Binding a TfoX N-terminal domain-containing protein with a minibinder

A loop phenylalanine, next to a methionine and a pair of arginines, marks the site considered here on a TfoX N-terminal domain-containing protein from Hyphomicrobiales. Its partner is an 88-residue minibinder. All structures are computed, and each effect comes from comparing predicted interfaces rather than from measurement.

The target sequence is MDAEAIRDVFQAFGSVGIRRMFGGQGIYRDGVMFALESDGALYLKADDETVDRFRDRGSQPFSYRTKDGRTTIMSYWLIPESALDDPEDAADLACAALGAALRSKASGMKKAKKPLSTRRPRKSVSEPAL

The starting binder sequence is GLYYLGVVEIDPEVVRKLRENPNYYAVLIGPNGEIIEIEKGKAYEEDGVLYLRAFYLNSDGDIFDVYPYIDLDDLDDESVKAEIYEEQ

A model of the two together, with the target as the first chain:
Amino acid sequence: MDAEAIRDVFQAFGSVGIRRMFGGQGIYRDGVMFALESDGALYLKADDETVDRFRDRGSQPFSYRTKDGRTTIMSYWLIPESALDDPEDAADLACAALGAALRSKASGMKKAKKPLSTRRPRKSVSEPAL
Amino acid sequence: GLYYLGVVEIDPEVVRKLRENPNYYAVLIGPNGEIIEIEKGKAYEEDGVLYLRAFYLNSDGDIFDVYPYIDLDDLDDESVKAEIYEEQ
Repeated sequence: MDAEAIRDVFQAFGSVGIRRMFGGQGIYRDGVMFALESDGALYLKADDETVDRFRDRGSQPFSYRTKDGRTTIMSYWLIPESALDDPEDAADLACAALGAALRSKASGMKKAKKPLSTRRPRKSVSEPAL
Repeated sequence: GLYYLGVVEIDPEVVRKLRENPNYYAVLIGPNGEIIEIEKGKAYEEDGVLYLRAFYLNSDGDIFDVYPYIDLDDLDDESVKAEIYEEQ
């Protein structure tokens, strides 16, 4: 699914950013990733508040298999096929997905994701070249 | 601003290839199914540090934008460490 097709699906939702990642594409609103595309299929971020909308429409989560045979299930759910040709339906689902993504960012402020080093690579706040 | 998240070990040969070609496709795989995919064309060097951008897929299936930094003085160690930063 190319970037033009993705923007067409979300035309009623509005402007989105698209970045290539993991052999597919990540879809962003205002720097927040709310959807991903893999192998021509489009998946939307969901959480406990929104997942029933996807499950009730016969959707399923994105999953992949690790080298040791375990299956990892992501919090992204296949967009219902009827929404691909219904910009208003896609926009409603995208809004729900963005809400789930924002809630996930907020709860991801748990302490101690990983130990922080006492060493910092630089003294001033600056980003590498974009 | 950028905030330190942790460190990941990286194959020194991958680091050398990224130095030769910033468009080199590189993926690092962690012990719990974590994946770090280095974004092509974003690698650059300054003052003995290799700066990268990457997508981090954690073991819970969440994806993050991160900035791996590598001290190039470490290339002759048995393992090279990438310090991982996240923008907030």

In the starting model, the binder's Ile35, Glu37, Phe55, Leu57 and Ile63 gather around target Phe22, while its Glu39 and Asp65 form salt bridges with target Arg19. Each candidate adds binder mutations to the best design so far and is compared with it. Only improvements are carried forward.

The first candidate carries L2K, replacing a first-strand leucine that has no stable contact with the target. With L2K, the predicted affinity falls sharply. The binder can no longer be placed with confidence, and the contacts do not reveal why.

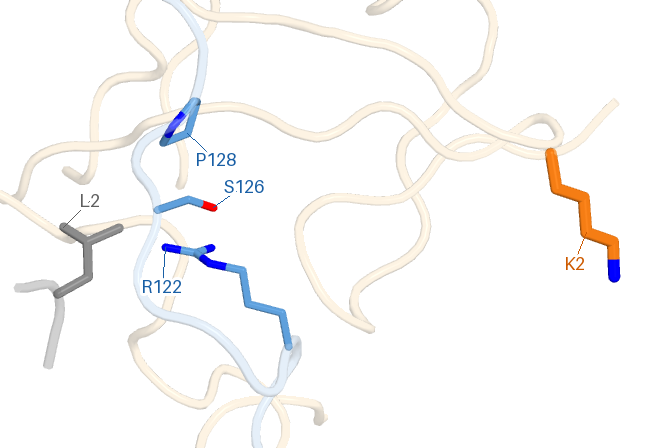
L2K is overlaid on the earlier pose, with the old side chain in gray, the new one in orange, and target Arg122, Ser126 and Pro128 in blue. Each close-up shows one of several predicted models, with close polar atoms joined by dashes; a bond that most other predictions lack is treated as absent in the text.

The next candidate combines G61M and F64E in strand 7 with Y85M in strand 8. Gly61 grazes target Met74 and Ser75, Tyr85 grazes target Arg120 and Pro121, and Phe64 makes no lasting contact. If we introduce all three, we see much looser predicted binding, with no reliable pose. Crowding at position 61 or a charge disturbing the fold at 64 could be responsible.

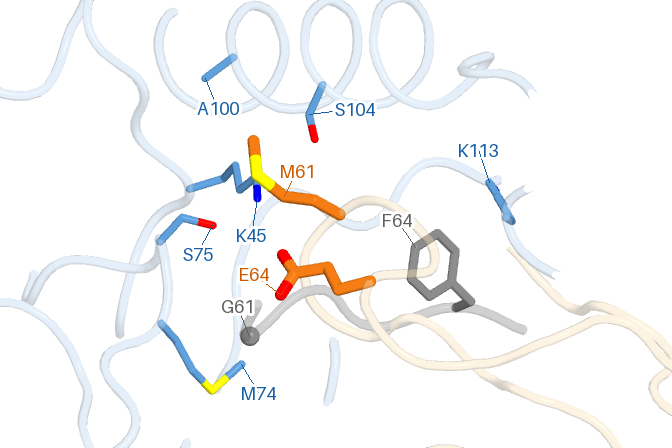
G61M and F64E are overlaid on the earlier pose, with target residues including Lys45, Met74 and Ser75.

L5Y changes a first-strand leucine that brushes target Pro115. When it comes to this mutation, modelled binding gets worse. The binder's placement becomes uncertain, perhaps because a large ring bearing a hydroxyl fits poorly here.

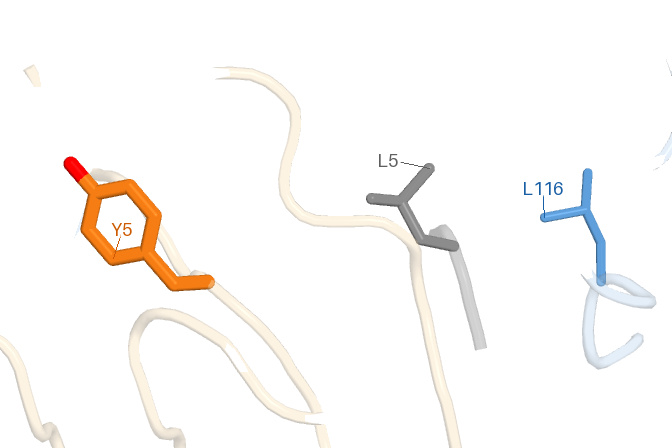
L5Y is overlaid on the earlier pose beside target Leu116.

K42T shortens a loop lysine that has no regular partner on the target. This variant is predicted to be a far better binder than the best design so far, and K42T is kept. Thr42 finds no regular partner either, but the pose shifts and binder Leu57 stops packing against target Met74. Removing a positive charge may suit so basic a site, though no direct contact explains the gain.

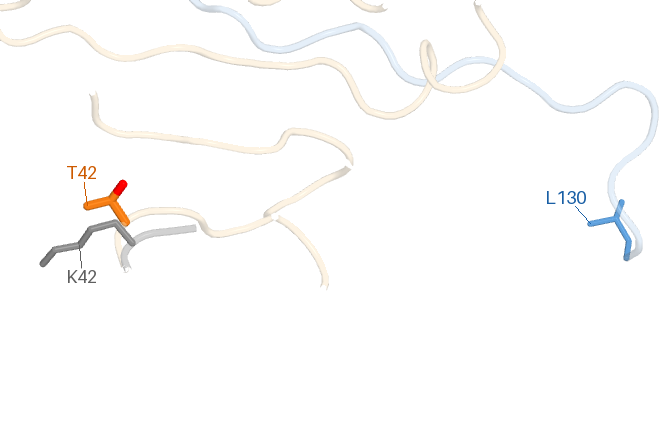
K42T is shown with target Leu130.

I29E, N58D and E86I arrive together, in strands 2, 6 and 8. Ile29 lightly touches target Lys67, Asn58 skims target Tyr64, and Glu86 has no stable contact. The computed verdict on binding is an improvement, and all three are retained. Glu29 forms a salt bridge with target Lys67, and in the shifted pose binder Glu83 pairs with target Arg119. Asp58 and Ile86 engage no more than their predecessors. The new charge pairs plausibly help, but no single mutation can be credited.

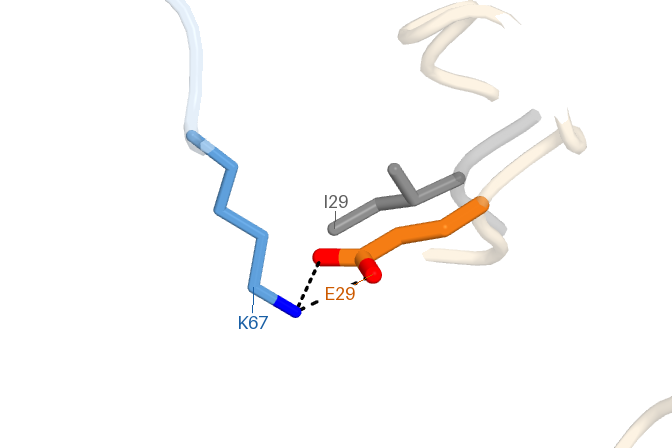
I29E is shown with target Lys67.

N32S alters a loop asparagine that does not engage the target. With N32S, predicted affinity stays about where it was. The pose shifts, but serine is equally uninvolved, and Asn32 remains.

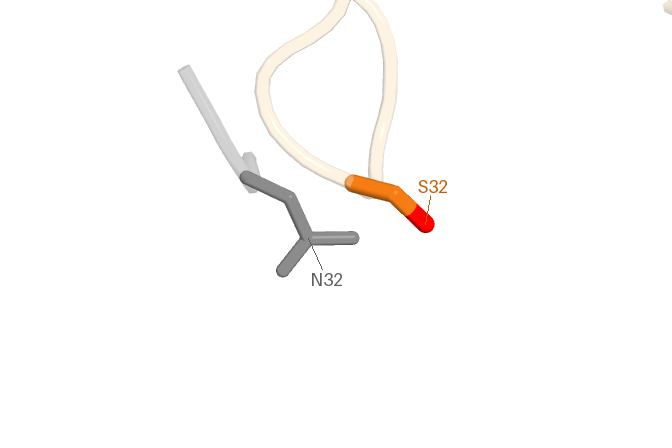
N32S is shown, with no target residue near enough to draw.

Another candidate joins Y51K, F55L and E83V, in strands 5, 6 and 8. Tyr51 rests against target Arg122, Phe55 covers target Arg19, Met21 and Phe22, and Glu83 bridges to target Arg119. If we introduce these, modelled binding loosens greatly and no dependable pose emerges. Two aromatic contacts and a salt bridge are disturbed at once, so any of them may matter.

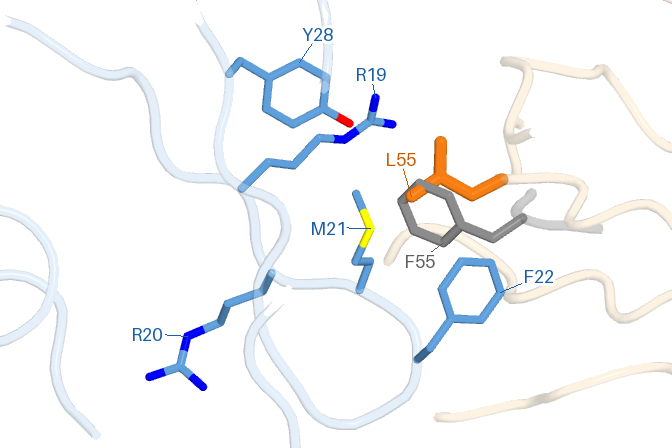
F55L is shown with target Arg19, Met21, Phe22 and their neighbours.

L52A trims a loop leucine with no persistent target contact. When it comes to L52A, predicted binding gets better, and the mutation is carried forward. Alanine also lacks a partner, while the pose moves and binder Glu83 loses its bridge to target Arg119. The contacts leave this gain unexplained.

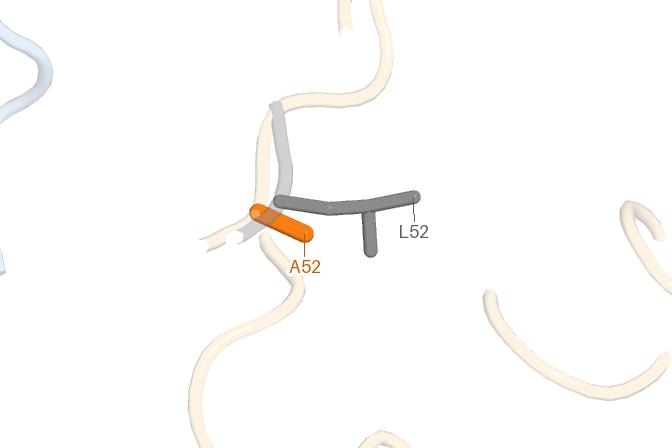
L52A is shown with the old binder overlaid on the new pose and no target residue within drawing range.

L5F, A52M and E87L follow. Leu5 now shares a backbone hydrogen bond with target Leu116, whereas Ala52 and strand 8's Glu87 have no stable contacts. The variant is predicted to bind about as well as the best design so far and is set aside. Phe5 keeps the bond and lies against target Lys113, Pro115 and Leu116. Binder Tyr4 and Asp71 also gain contacts with target Arg119 and Lys123, respectively. Extra contacts need not bring a net benefit.

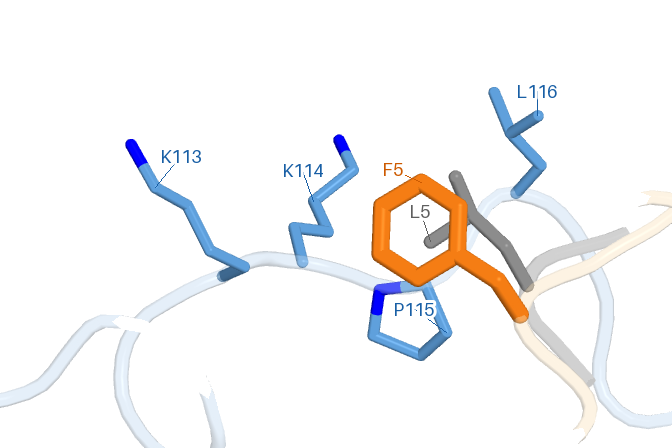
L5F is shown with target Lys113, Lys114, Pro115 and Leu116.

The next candidate carries L2K, E37Q and R53P. Leu2 now leans on target Glu127, Glu37 in strand 3 touches target Phe22 and hydrogen-bonds to its backbone, and loop residue Arg53 sits near the like charge of target Arg19. The computed verdict is much weaker binding. In a shifted pose, Gln37 preserves the hydrogen bond and binder Asp65 gains one to target Tyr28, but Lys2 and Pro53 hold no contacts. Lost leucine packing or backbone strain from proline may outweigh any relief of repulsion.

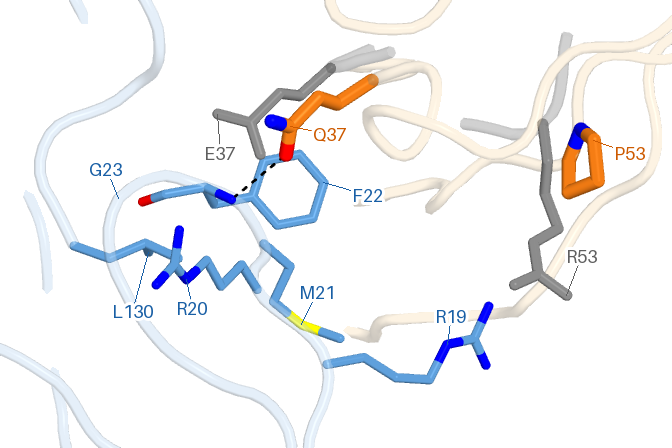
E37Q and R53P are shown with target Arg19 through Gly23 and Leu130.

E29N, E37I and F55E change, respectively, the glutamate paired with target Lys67, the glutamate bonded to target Phe22, and the ring spanning target Arg19, Met21 and Phe22. With these mutations, predicted affinity drops steeply, and the binder has no clear placement. Isoleucine's side chain cannot hydrogen-bond, and glutamate probably suits the nonpolar patch poorly, but the effects cannot be separated.

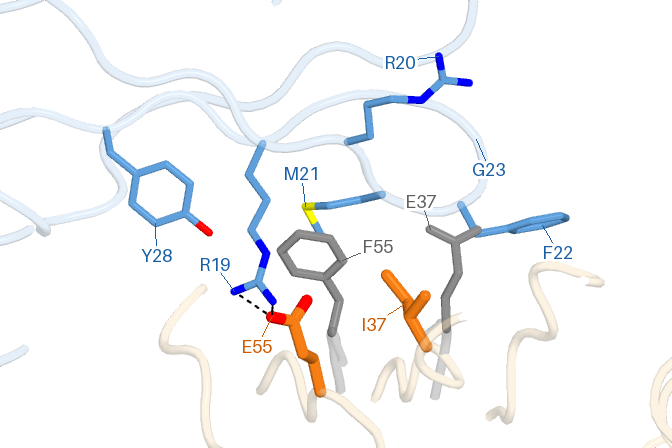
F55E and E37I are shown with target Arg19 through Gly23 and Tyr28.

T42Y replaces the loop threonine, which by now just reaches target Leu130. If we introduce T42Y, we see looser predicted binding. Tyr42 loses that touch, although binder Tyr4 gains a hydrogen bond to the backbone of target Arg119. Since threonine outperforms both lysine and tyrosine, this loop may prefer a compact residue.

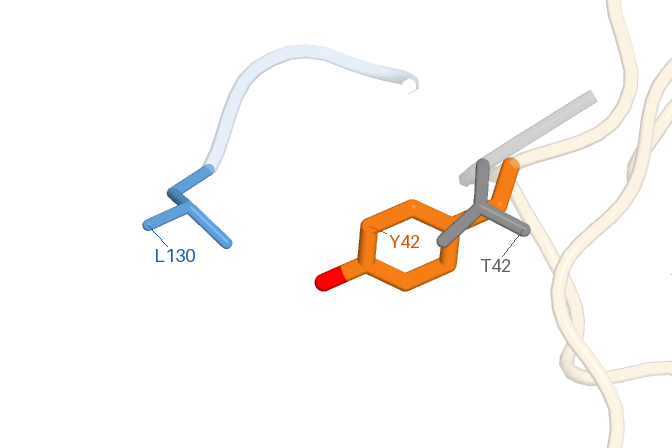
T42Y is shown with target Leu130.

D71Q neutralizes a strand 7 aspartate that has no consistent target partner. When it comes to D71Q, modelled binding gets far worse. Glutamine finds no partner either, and the pose shifts. Longer-range attraction between the aspartate and the target's basic tail is a possible reason, though direct contacts offer none.

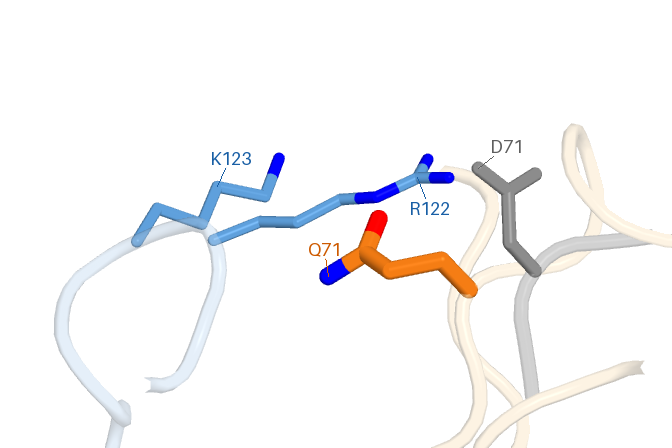
D71Q is shown with target Arg122 and Lys123.

F55M, I70L and I84T change the ring beside target Phe22, a strand 7 isoleucine without stable contacts, and a strand 8 isoleucine lying against target Leu116. This variant is predicted to be a far worse binder than the best design so far. It adopts a different pose, in which Met55 reaches target Arg19 and Met21 but misses Phe22, and Thr84 is disengaged. Either loss of packing could contribute.

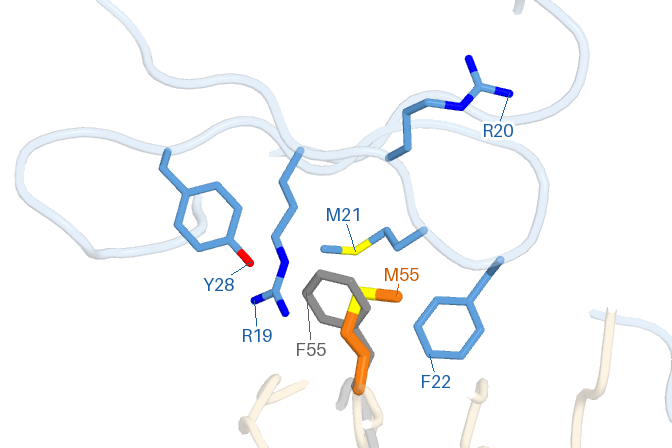
F55M is shown with target Arg19 through Phe22 and Tyr28.

K81R exchanges a strand 8 lysine close to the positive charge of target Arg119. The computed verdict is roughly steady binding, so Lys81 stays. Arg81 hydrogen-bonds to the backbone of target Arg120 and rests on target Arg122, and further contacts appear elsewhere. Repulsion from target Arg119 and Arg122 may cancel these gains.

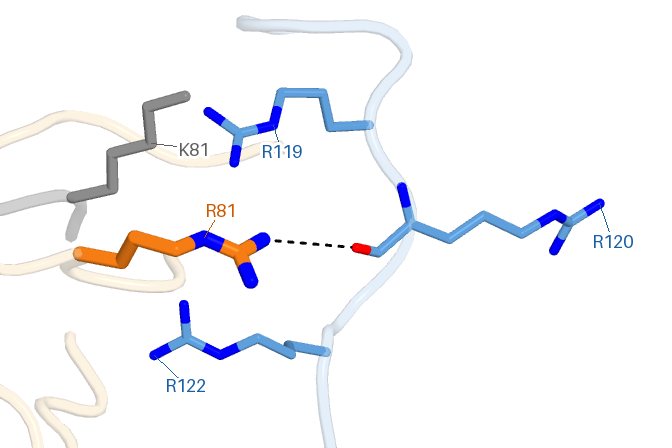
K81R is shown with target Arg119, Arg120 and Arg122.

L57E replaces a strand 6 leucine nestled against target Phe22 and Tyr64. With L57E alone, predicted affinity falls sharply, and no trustworthy pose remains. The likely cost is stripping water from a carboxylate beside two aromatic rings that offer no countercharge.

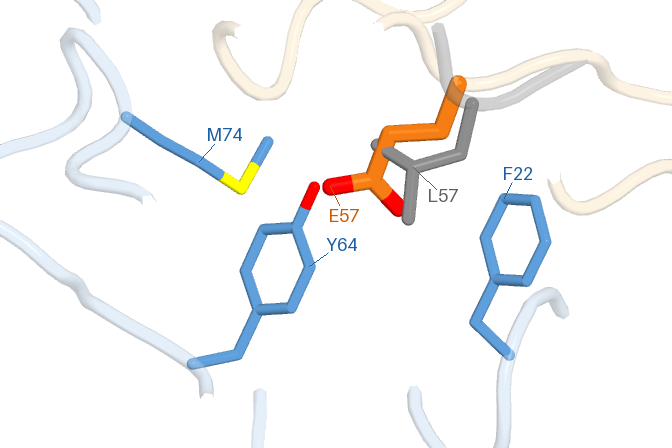
L57E is overlaid on the earlier pose with target Phe22, Tyr64 and Met74.

L2S puts serine in place of the leucine resting on target Glu127. If we introduce it, we see looser modelled binding. Ser2 loses the contact, while a shift brings binder Tyr3 onto target Ala112 and binder Gln88 onto target Met109. Together with L2K, this suggests that leucine's nonpolar bulk helps position the first strand.

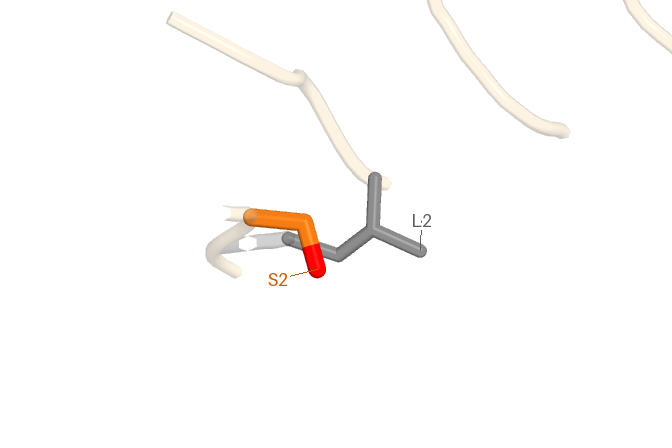
L2S is shown with the old binder overlaid on the new pose and no target residue close enough to draw.

The best design overall carries I29E, K42T, L52A, N58D and E86I. Its interface is modelled with confidence, and it is predicted to bind far better than the start.

Its sequence is GLYYLGVVEIDPEVVRKLRENPNYYAVLEGPNGEIIEIEKGTAYEEDGVLYARAFYLDSDGDIFDVYPYIDLDDLDDESVKAEIYIEQ

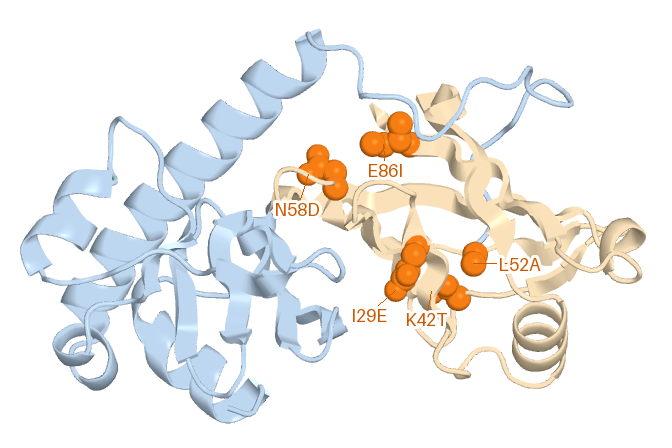
The final complex is shown with the target in pale blue, the binder in pale orange, and side chains that differ from the start as orange spheres.

The predictions favor a nonpolar centre around target Phe22, supplied by binder Ile35, Phe55, Leu57 and Ile63. The evidence is clearest for Leu57. Every candidate that replaces Phe55 also fares far worse, although each carries other mutations. Around this centre, the favored binder is acidic: Glu29 meets target Lys67, Glu39 and Asp65 meet target Arg19, Glu83 meets target Arg122, and Glu37 bonds to the backbone of target Phe22. Along the target's tail, binder Leu5 and Ile84 hold Leu116, and binder Leu2 lies against Glu127.

The predictions also favor threonine at binder position 42, aspartate at 71 and alanine over leucine at 52, despite little direct contact. They argue against charge in the nonpolar centre, polar replacements for binder Leu2, and tyrosine at binder positions 5 or 42.